Interviewer: The target is a DUF3795 domain-containing protein from Lentisphaerota; the sequence may be one domain of it.
Target sequence: MPINISPCGLVCSRCDAYRATQENSAEKLELVAADWRKRYHCDEIRAESIACDGCMTEGGRKCHHCEYSCPIRPCAISKGVKLCSECAEYPCAKLKEFYSFAPERSEAMKKMLDAIAEVEKKMHSAF
Starting nanobody sequence: QVQLQESGGGLVQAGGSLRLSCAASGTHFSFHNMGWYRQAPGKEREFVAAIYNGGRINYADSVKGRFTISRDNAKNTVYLQMNSLKPEDTAVYYCAVWYDFFFHPFRPSYWGQGTQVTVSS

Structure prediction before any mutation:
């Protein structure tokens, strides 16, 4: 499965809902939904609410949060960037707040984006 | 359906202390992360402190050692004890409550109306 990274640095290719969706496995996607209902204490989670083709895939399915609530995806689209590390304002207050909601999950995401941003900065300085 | 009521803000001299409270209703408190954010005039909202489901606590570097977050599950309330206050702590302080979803919080984050903290020199 190809690597797919969202603007916030989440590696979508490692997400259970994304993987089940790309494999076209309704059974695996329902198992993910059942697991997430228990893990997150949210009986309203259904397979169709978590099906995901990647949040930046035009015309693709997006989980409920990415479709309706995420502040990062619409910002990345409006600025024409694929990763927040490509944005001139990186790291910005919007992304820092987003990461504060789940700091353990965000650590690897931030570290990866910081590394990419540093490489881009050095390349621009060399010219 | 989560409702948040902040209290405890006010005017205080530099070096003083305040204790903020945030009472949450409409859900079981023990399944939520709870935290405090603040916004000074003309600035972006910033993280202050959180107590996560499972008990982990995190602070912004600017408040470490001065602020203490705690919660009382029986009262469904989170507290922020703010000591050694500085003029740069002046802001509207917001209580926030959210479920610990993967990286996609499925339920909405809930915010209080805010309580003003003003620290005079």
């Amino acid at each position: 499965m190809p690597i797919n990274i969202s603007p916030c640095g989440l590696v979508c290719s490692r997400c259970d809902a994304y993987r089940a969706t790309q494999e076209n496995s309704a059974e695996k996607l329902e198992l993910v939904a059942a697991d997430w209902r228990k893990r997150y204490h949210c009986d309203e989670i259904r397979a169709e609410s978590i099906a995901c083709d990647g949040c930046m895939t035009e015309g693709g399915r997006k989980c409920h949060h990415c479709e309706y609530s995420c502040p990062i995806r619409p910002c990345a689209i409006s600025k024409g960037v694929k990763l927040c590390s490509e944005c001139a304002e990186y790291p910005c207050a919007k992304l820092k707040e987003f990461y504060s909601f789940a700091p353990e999950r965000s650590e690897a995401m931030k570290k990866m984006l910081d590394a990419i941003a540093e490489v881009e900065k050095k390349m621009h300085s060399a010219f | 359906q989560v409702q948040l009521q902040e209290s405890g803000g006010g005017l205080v001299q530099a070096g003083g202390s305040l204790r903020l409270s945030c009472a949450a209703s409409g859900t079981h408190f023990s399944f939520h992360n709870m935290g405090w954010y603040r916004q000074a005039p003309g600035k972006e909202r910033e993280f202050v402190a959180a107590i996560y489901n499972g008990g982990r606590i995190n602070y912004a570097d600017s408040v470490k050692g001065r602020f203490t977050i705690s919660r009382d599950n029986a009262k469904n309330t989170v507290y922020l004890q703010m000591n050694s206050l500085k003029p740069e702590d002046t802001a509207v302080y917001y209580c926030a409550v959210w479920y610990d979803f993967f990286f996609h919080p499925f339920r909405p984050s809930y915010w209080g109306q805010g309580t003003q903290v003003t620290v005079s020199s």
Every structure and binding effect discussed here is computed, and none is measured.

Interviewer: The first mutant is F31Y/F101Y/F103H. What do the three phenylalanines touch?

Designer: Numbering simply runs along each chain. F31, in CDR1, lies against the target's H41. In CDR3, F101 rests on the target's Y40, and F103 on its L10 and F98. The mutant is expected to help, so all three mutations carry forward. Y31 stays on H41, Y101 now meets the target's H65, F98 and F101, and H103 sits by W36 and Y40. Added polarity may suit this mixed surface, but the three effects can't be separated.

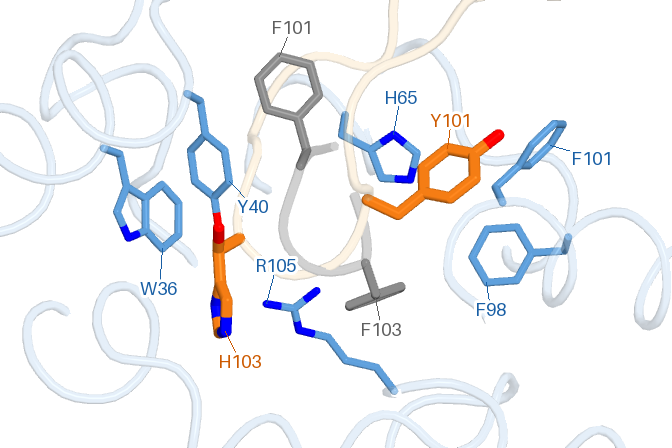
Close-up of F103H and F101Y near the target's W36, Y40, H65, F98, F101 and R105, with the old side chains gray, the new ones orange and the target's residues blue. Throughout, dashed lines are the polar contacts of just the one model drawn; the discussion ignores those that don't recur across predictions.

Interviewer: Next is D100K/Y101N, two neighbors in CDR3. What is at stake?

Designer: D100 forms a salt bridge with the target's R105, while Y101 covers the target's H65, F98 and F101. This mutant is expected to hurt badly, and the parent sequence stays. K100 leans on Y40 instead, N101 only grazes that same residue, and the whole pose moves. The likely problem is charge: lysine and R105 are both positive, so the salt bridge can't form.

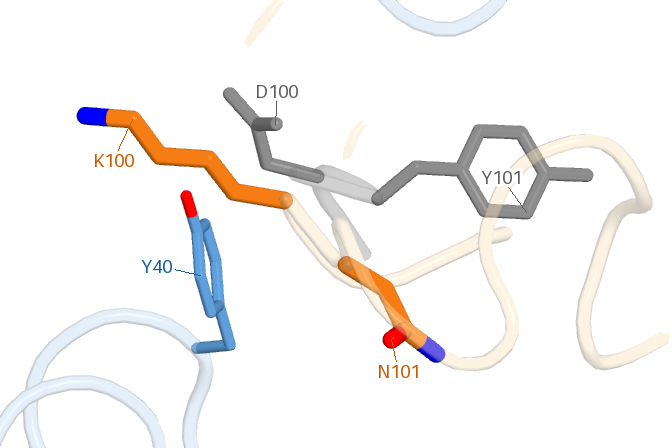
Close-up of Y101N and D100K beside the target's Y40.

Interviewer: What about N58I/H104L/F106S, which spans CDR2 and CDR3?

Designer: N58, in CDR2, just reaches the target's P103. In CDR3, H104 sits on Y40 and C42, and F106 on C42, E44, I45 and H64. Again the mutant is expected to hurt badly, so nothing is kept. I58 settles on P103 and L104 moves to L10, but S106 only skims H65 and F101, and the pose shifts. Serine is probably too small to replace the phenylalanine ring, though the other two mutations may contribute.

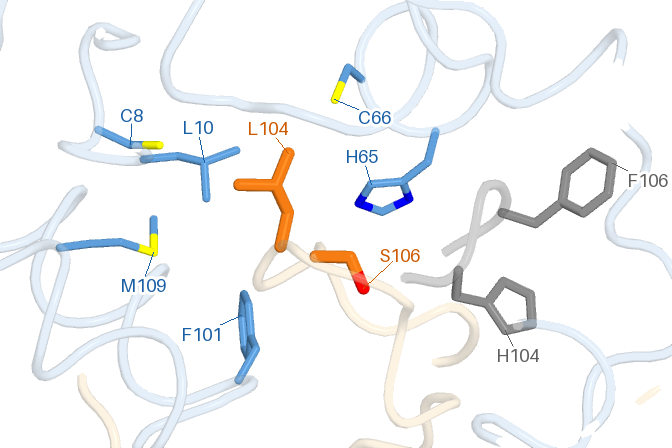
Close-up of F106S and H104L, with the target's C8, L10, H65, C66, F101 and M109.

Interviewer: Then Y31T/F102D/R107L. Do all three residues have contacts to lose?

Designer: Two do. Y31 rests on the target's H41, and F102 on its A102, R105 and M109; R107 has no steady partner. The mutant is expected to hurt, and the parent sequence is unchanged. D102 gains salt bridges with the target's R39 and R105, yet T31 touches nothing steadily and L107 merely brushes H65. Threonine has no ring to lay on H41, which may cost more than the new salt bridges return.

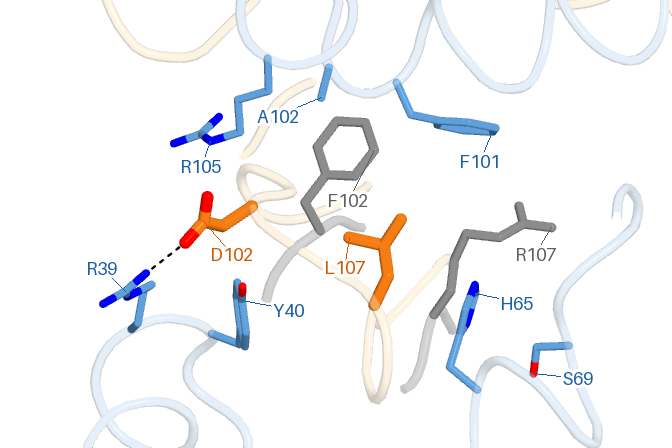
Close-up of F102D and R107L, with the target's R39, Y40, H65, S69, F101, A102 and R105.

Interviewer: Y101F/R107Q takes one hydroxyl and one charge off CDR3. What do those residues do beforehand?

Designer: Y101 lies among the target's H65, F98 and F101, while R107 has no steady contact. Even so, the mutant is expected to hurt and is set aside. The binder's F101 moves over to I45, and Q107 picks up H65, P71 and F101 on the target. Phenylalanine keeps the ring but loses tyrosine's polar end, which may be what this spot misses.

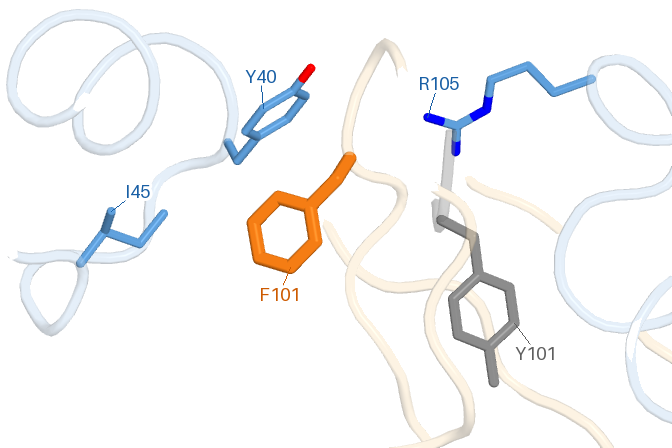
Close-up of Y101F, with the target's Y40, I45 and R105.

Interviewer: F102G/S109I removes one large side chain and adds a greasy one. What changes hands?

Designer: F102 touches the target's A102, R105 and M109; S109 touches nothing steadily. This mutant is expected to help, and both mutations join the parent sequence. G102 makes no steady contact, while I109 settles on the target's F101, a sensible match of two nonpolar side chains. The pose also shifts, costing D100 its salt bridge with R105 and Y101 its hold on H65 and F98. The contacts don't explain why losing the F102 ring is tolerated.

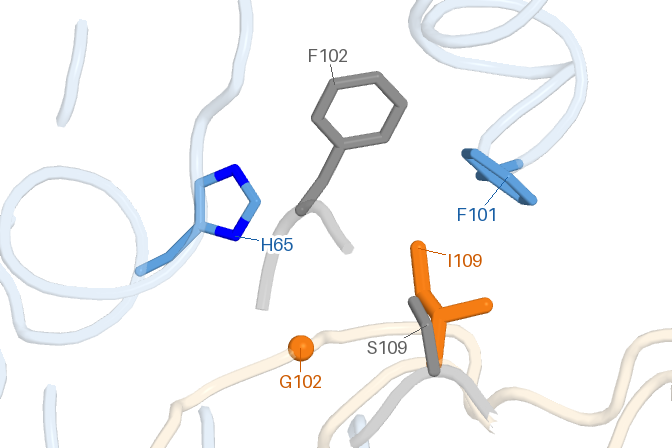
Close-up of F102G and S109I, with the target's H65 and F101.

Interviewer: Now Y31R/F106P, in CDR1 and CDR3. Where do the old residues sit?

Designer: Y31 is on the target's H41, and in this pose F106 only grazes C42 and H64. The mutant is expected to hurt, so the parent sequence stands. Yet R31 keeps H41 and adds a hydrogen bond to it, and P106 rests more firmly on H64. Nothing in these contacts accounts for the loss.

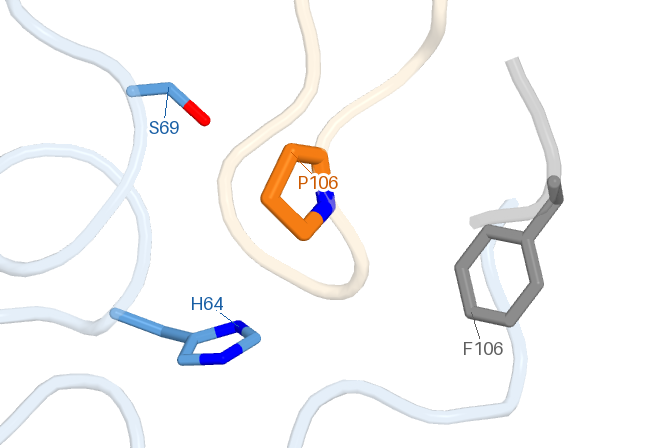
Close-up of F106P, with the target's H64 and S69.

Interviewer: Y31F/I109F puts a phenylalanine at each site. What is there to keep?

Designer: Y31's contact with the target's H41, and I109's with its F101. The mutant is expected to hurt badly, and neither mutation is kept. F31 finds no steady partner, F109 only brushes H65, and the pose shifts, although D100 recovers its salt bridge with R105. The bulkier ring at 109 may simply not fit where isoleucine does.

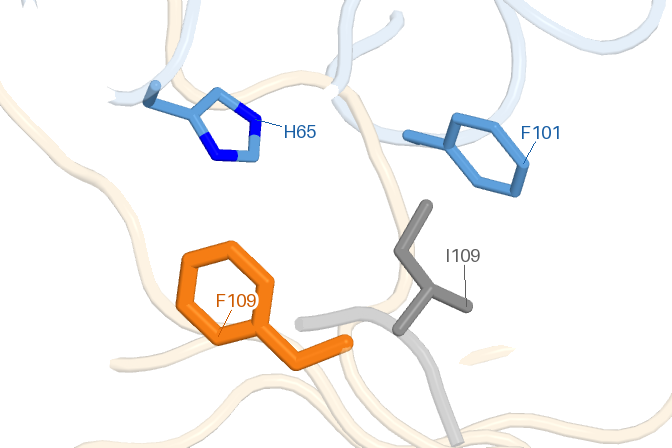
Close-up of I109F, with the target's H65 and F101.

Interviewer: Y31W/Y52K/Y101A replaces three tyrosines at once. What do they hold?

Designer: Y31 holds the target's H41. Y52, in CDR2, makes a hydrogen bond to the backbone of S100 and lies on P103. Y101 now has only light contact with Y40 and R105. Together the mutations are expected to hurt badly, and the parent sequence remains. The modelled complex never settles, so there are no new contacts to trust. Lysine and alanine both lack an aromatic ring, a plausible factor, but no single mutation can be blamed.

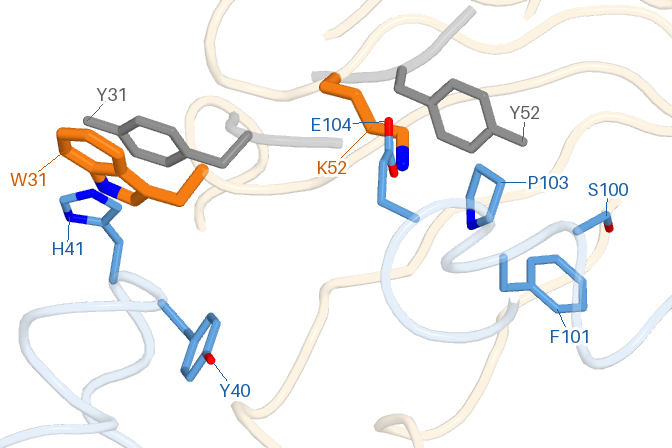
Close-up of Y52K and Y31W, with the target's Y40, H41, S100, F101, P103 and E104.

Interviewer: Y99R/P108K adds two positive charges to CDR3. Do the old residues touch the target?

Designer: Neither does so steadily. The mutant is expected to help, and both mutations carry forward. R99 forms a salt bridge with the target's E44 and rests on C42, while K108 just reaches S69. With a shift in pose, D100 regains its salt bridge with R105 and Y101 gains C63. The opposite charges of R99 and E44 are the likeliest reason, though K108 is not tested apart.

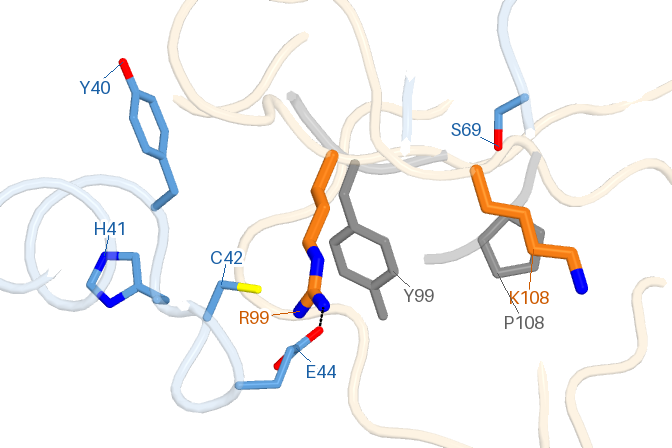
Close-up of Y99R and P108K, with the target's Y40, H41, C42, E44 and S69.

Interviewer: Y52M/R99L/Y101Q touches that new arginine. What else is involved?

Designer: Y52 still bonds to the backbone of the target's S100 and lies on P103, and Y101 nestles among I45, C63, H64 and H65. The mutant is expected to hurt and goes no further. M52 keeps P103 but not the hydrogen bond, L99 keeps C42 but not the salt bridge, and Q101 moves to W36. Leucine has no charge to offer E44, which probably matters.

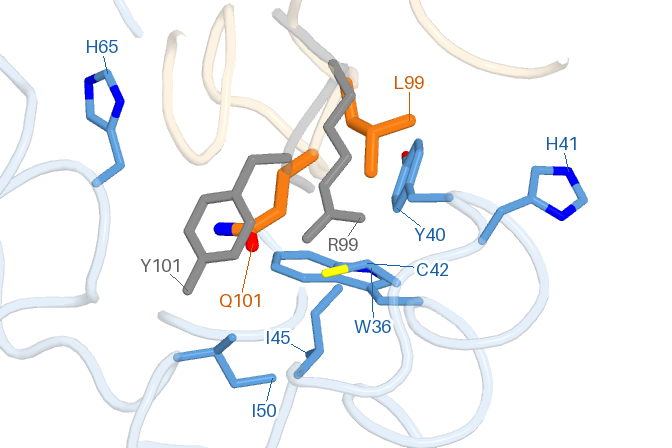
Close-up of Y101Q and R99L, with the target's W36, Y40, H41, C42, I45, I50 and H65.

Interviewer: W98M/Y101Q reaches the start of CDR3. What does W98 do?

Designer: It bonds to the backbone of the target's F101 and lies against that residue; Y101 has the same four partners as before. This mutant is expected to hurt badly, leaving the parent sequence in place. M98 stays on F101 without the hydrogen bond, and Q101 drops to Y40 alone. The pose shifts, and P105 loses F98 and A102. Methionine's nonpolar side chain probably can't replace tryptophan's hydrogen bond.

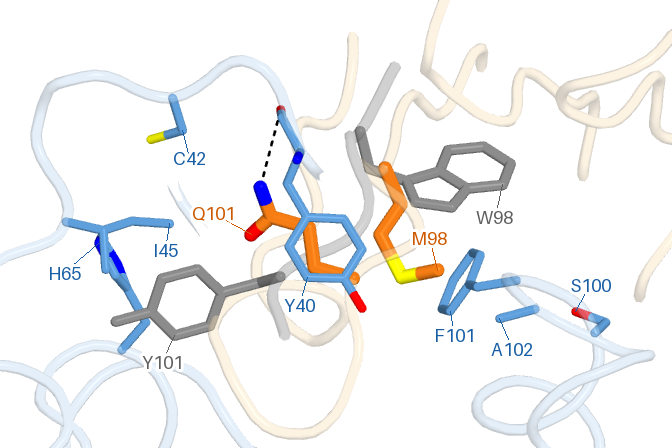
Close-up of Y101Q and W98M, with the target's Y40, C42, I45, H65, S100, F101 and A102.

Interviewer: Y52T/Y101F is a smaller residue in CDR2 and a lost hydroxyl in CDR3. What are the old contacts?

Designer: Y52 has the S100 backbone and P103; Y101 has I45, C63, H64 and H65, all on the target. The mutant is expected to hurt, and neither mutation is adopted. T52 makes no steady contact, while the binder's F101 sits on W36, I45 and H65. Threonine is probably too small to do tyrosine's job.

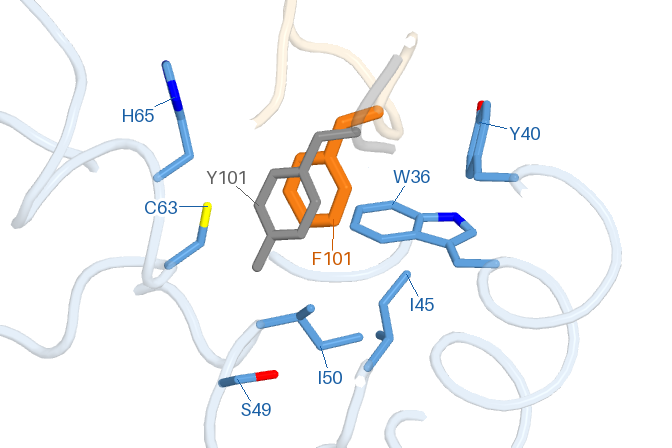
Close-up of Y101F, with the target's W36, Y40, I45, S49, I50, C63 and H65.

Interviewer: And N58D/F106L?

Designer: N58 has light contact with the target's P103. F106 is now well buried against H65, S69, F98 and F101, and its backbone bonds to H65. The mutant is expected to hurt, so the parent sequence holds. D58 behaves much as N58 does, but L106 has no steady contact at all. Leucine is nonpolar but lacks the aromatic ring, which may be what these neighbors favor.

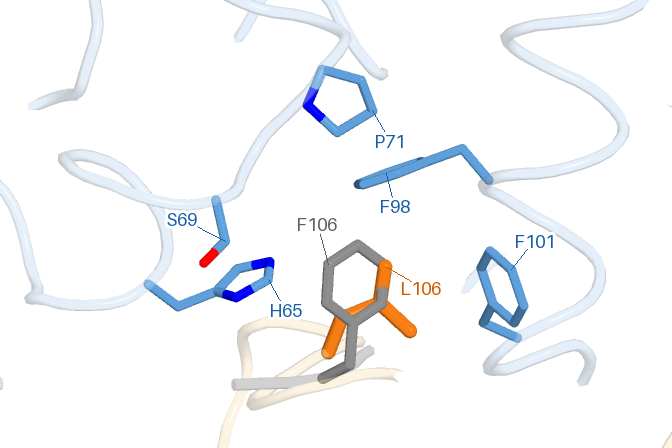
Close-up of F106L, with the target's H65, S69, P71, F98 and F101.

Interviewer: Y52K/R99V/Y101R changes three contact residues. What do they contribute?

Designer: Y52 contributes the S100 backbone bond and P103, R99 the salt bridge with the target's E44 plus C42, and Y101 its four-residue pocket. The mutant is expected to hurt badly and is not kept. No settled pose emerges, so the new contacts can't be read. Uncharged valine can't pair with E44, one likely cost among three.

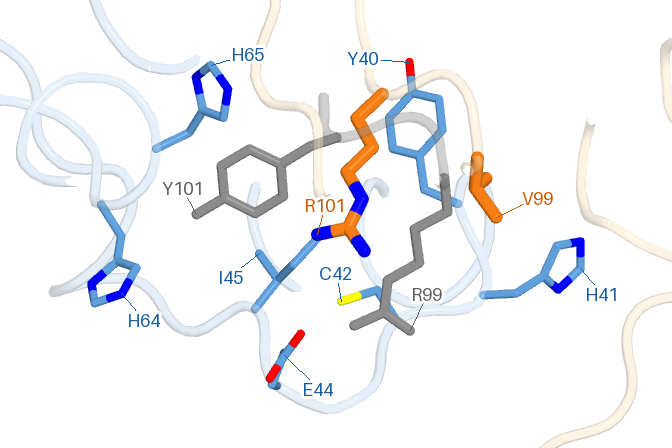
Close-up of Y101R and R99V, with the target's Y40, H41, C42, E44, I45, H64 and H65.

Interviewer: Which sequence is the overall best?

Designer: The one carrying F31Y/Y99R/F101Y/F102G/F103H/P108K/S109I, which is expected to help greatly compared with the start.
Final sequence: QVQLQESGGGLVQAGGSLRLSCAASGTHFSYHNMGWYRQAPGKEREFVAAIYNGGRINYADSVKGRFTISRDNAKNTVYLQMNSLKPEDTAVYYCAVWRDYGHHPFRKIYWGQGTQVTVSS

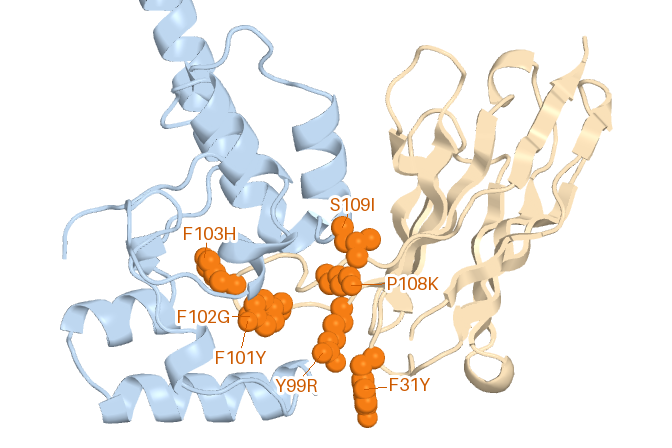
The whole final complex, with the target pale blue, the binder pale orange and the side chains that differ from the start as orange spheres.

Interviewer: So what does this target want from a binder?

Designer: The predictions favor tyrosine at binder positions 31, 52 and 101. They face H41, then S100 and P103, then the pocket of I45, C63, H64 and H65. Every replacement tried from those tyrosines is expected to hurt, including phenylalanine at 31 and 101, but always alongside other mutations. Position 106 favors phenylalanine over serine, proline or leucine, and W98 looks worth keeping, on the evidence of one paired mutant.

Charge should match the target: a positive side chain at 99 for E44, and a negative one at 100 for R105. Leucine or valine at 99 and lysine at 100 are best avoided. The R105 salt bridge isn't decisive alone, since one helpful mutant temporarily loses it. Position 109 favors isoleucine against the target's F101, with phenylalanine a risk. Glycine is accepted at 102, for reasons the contacts leave open. Since no mutation is tested alone, these are leanings rather than rules.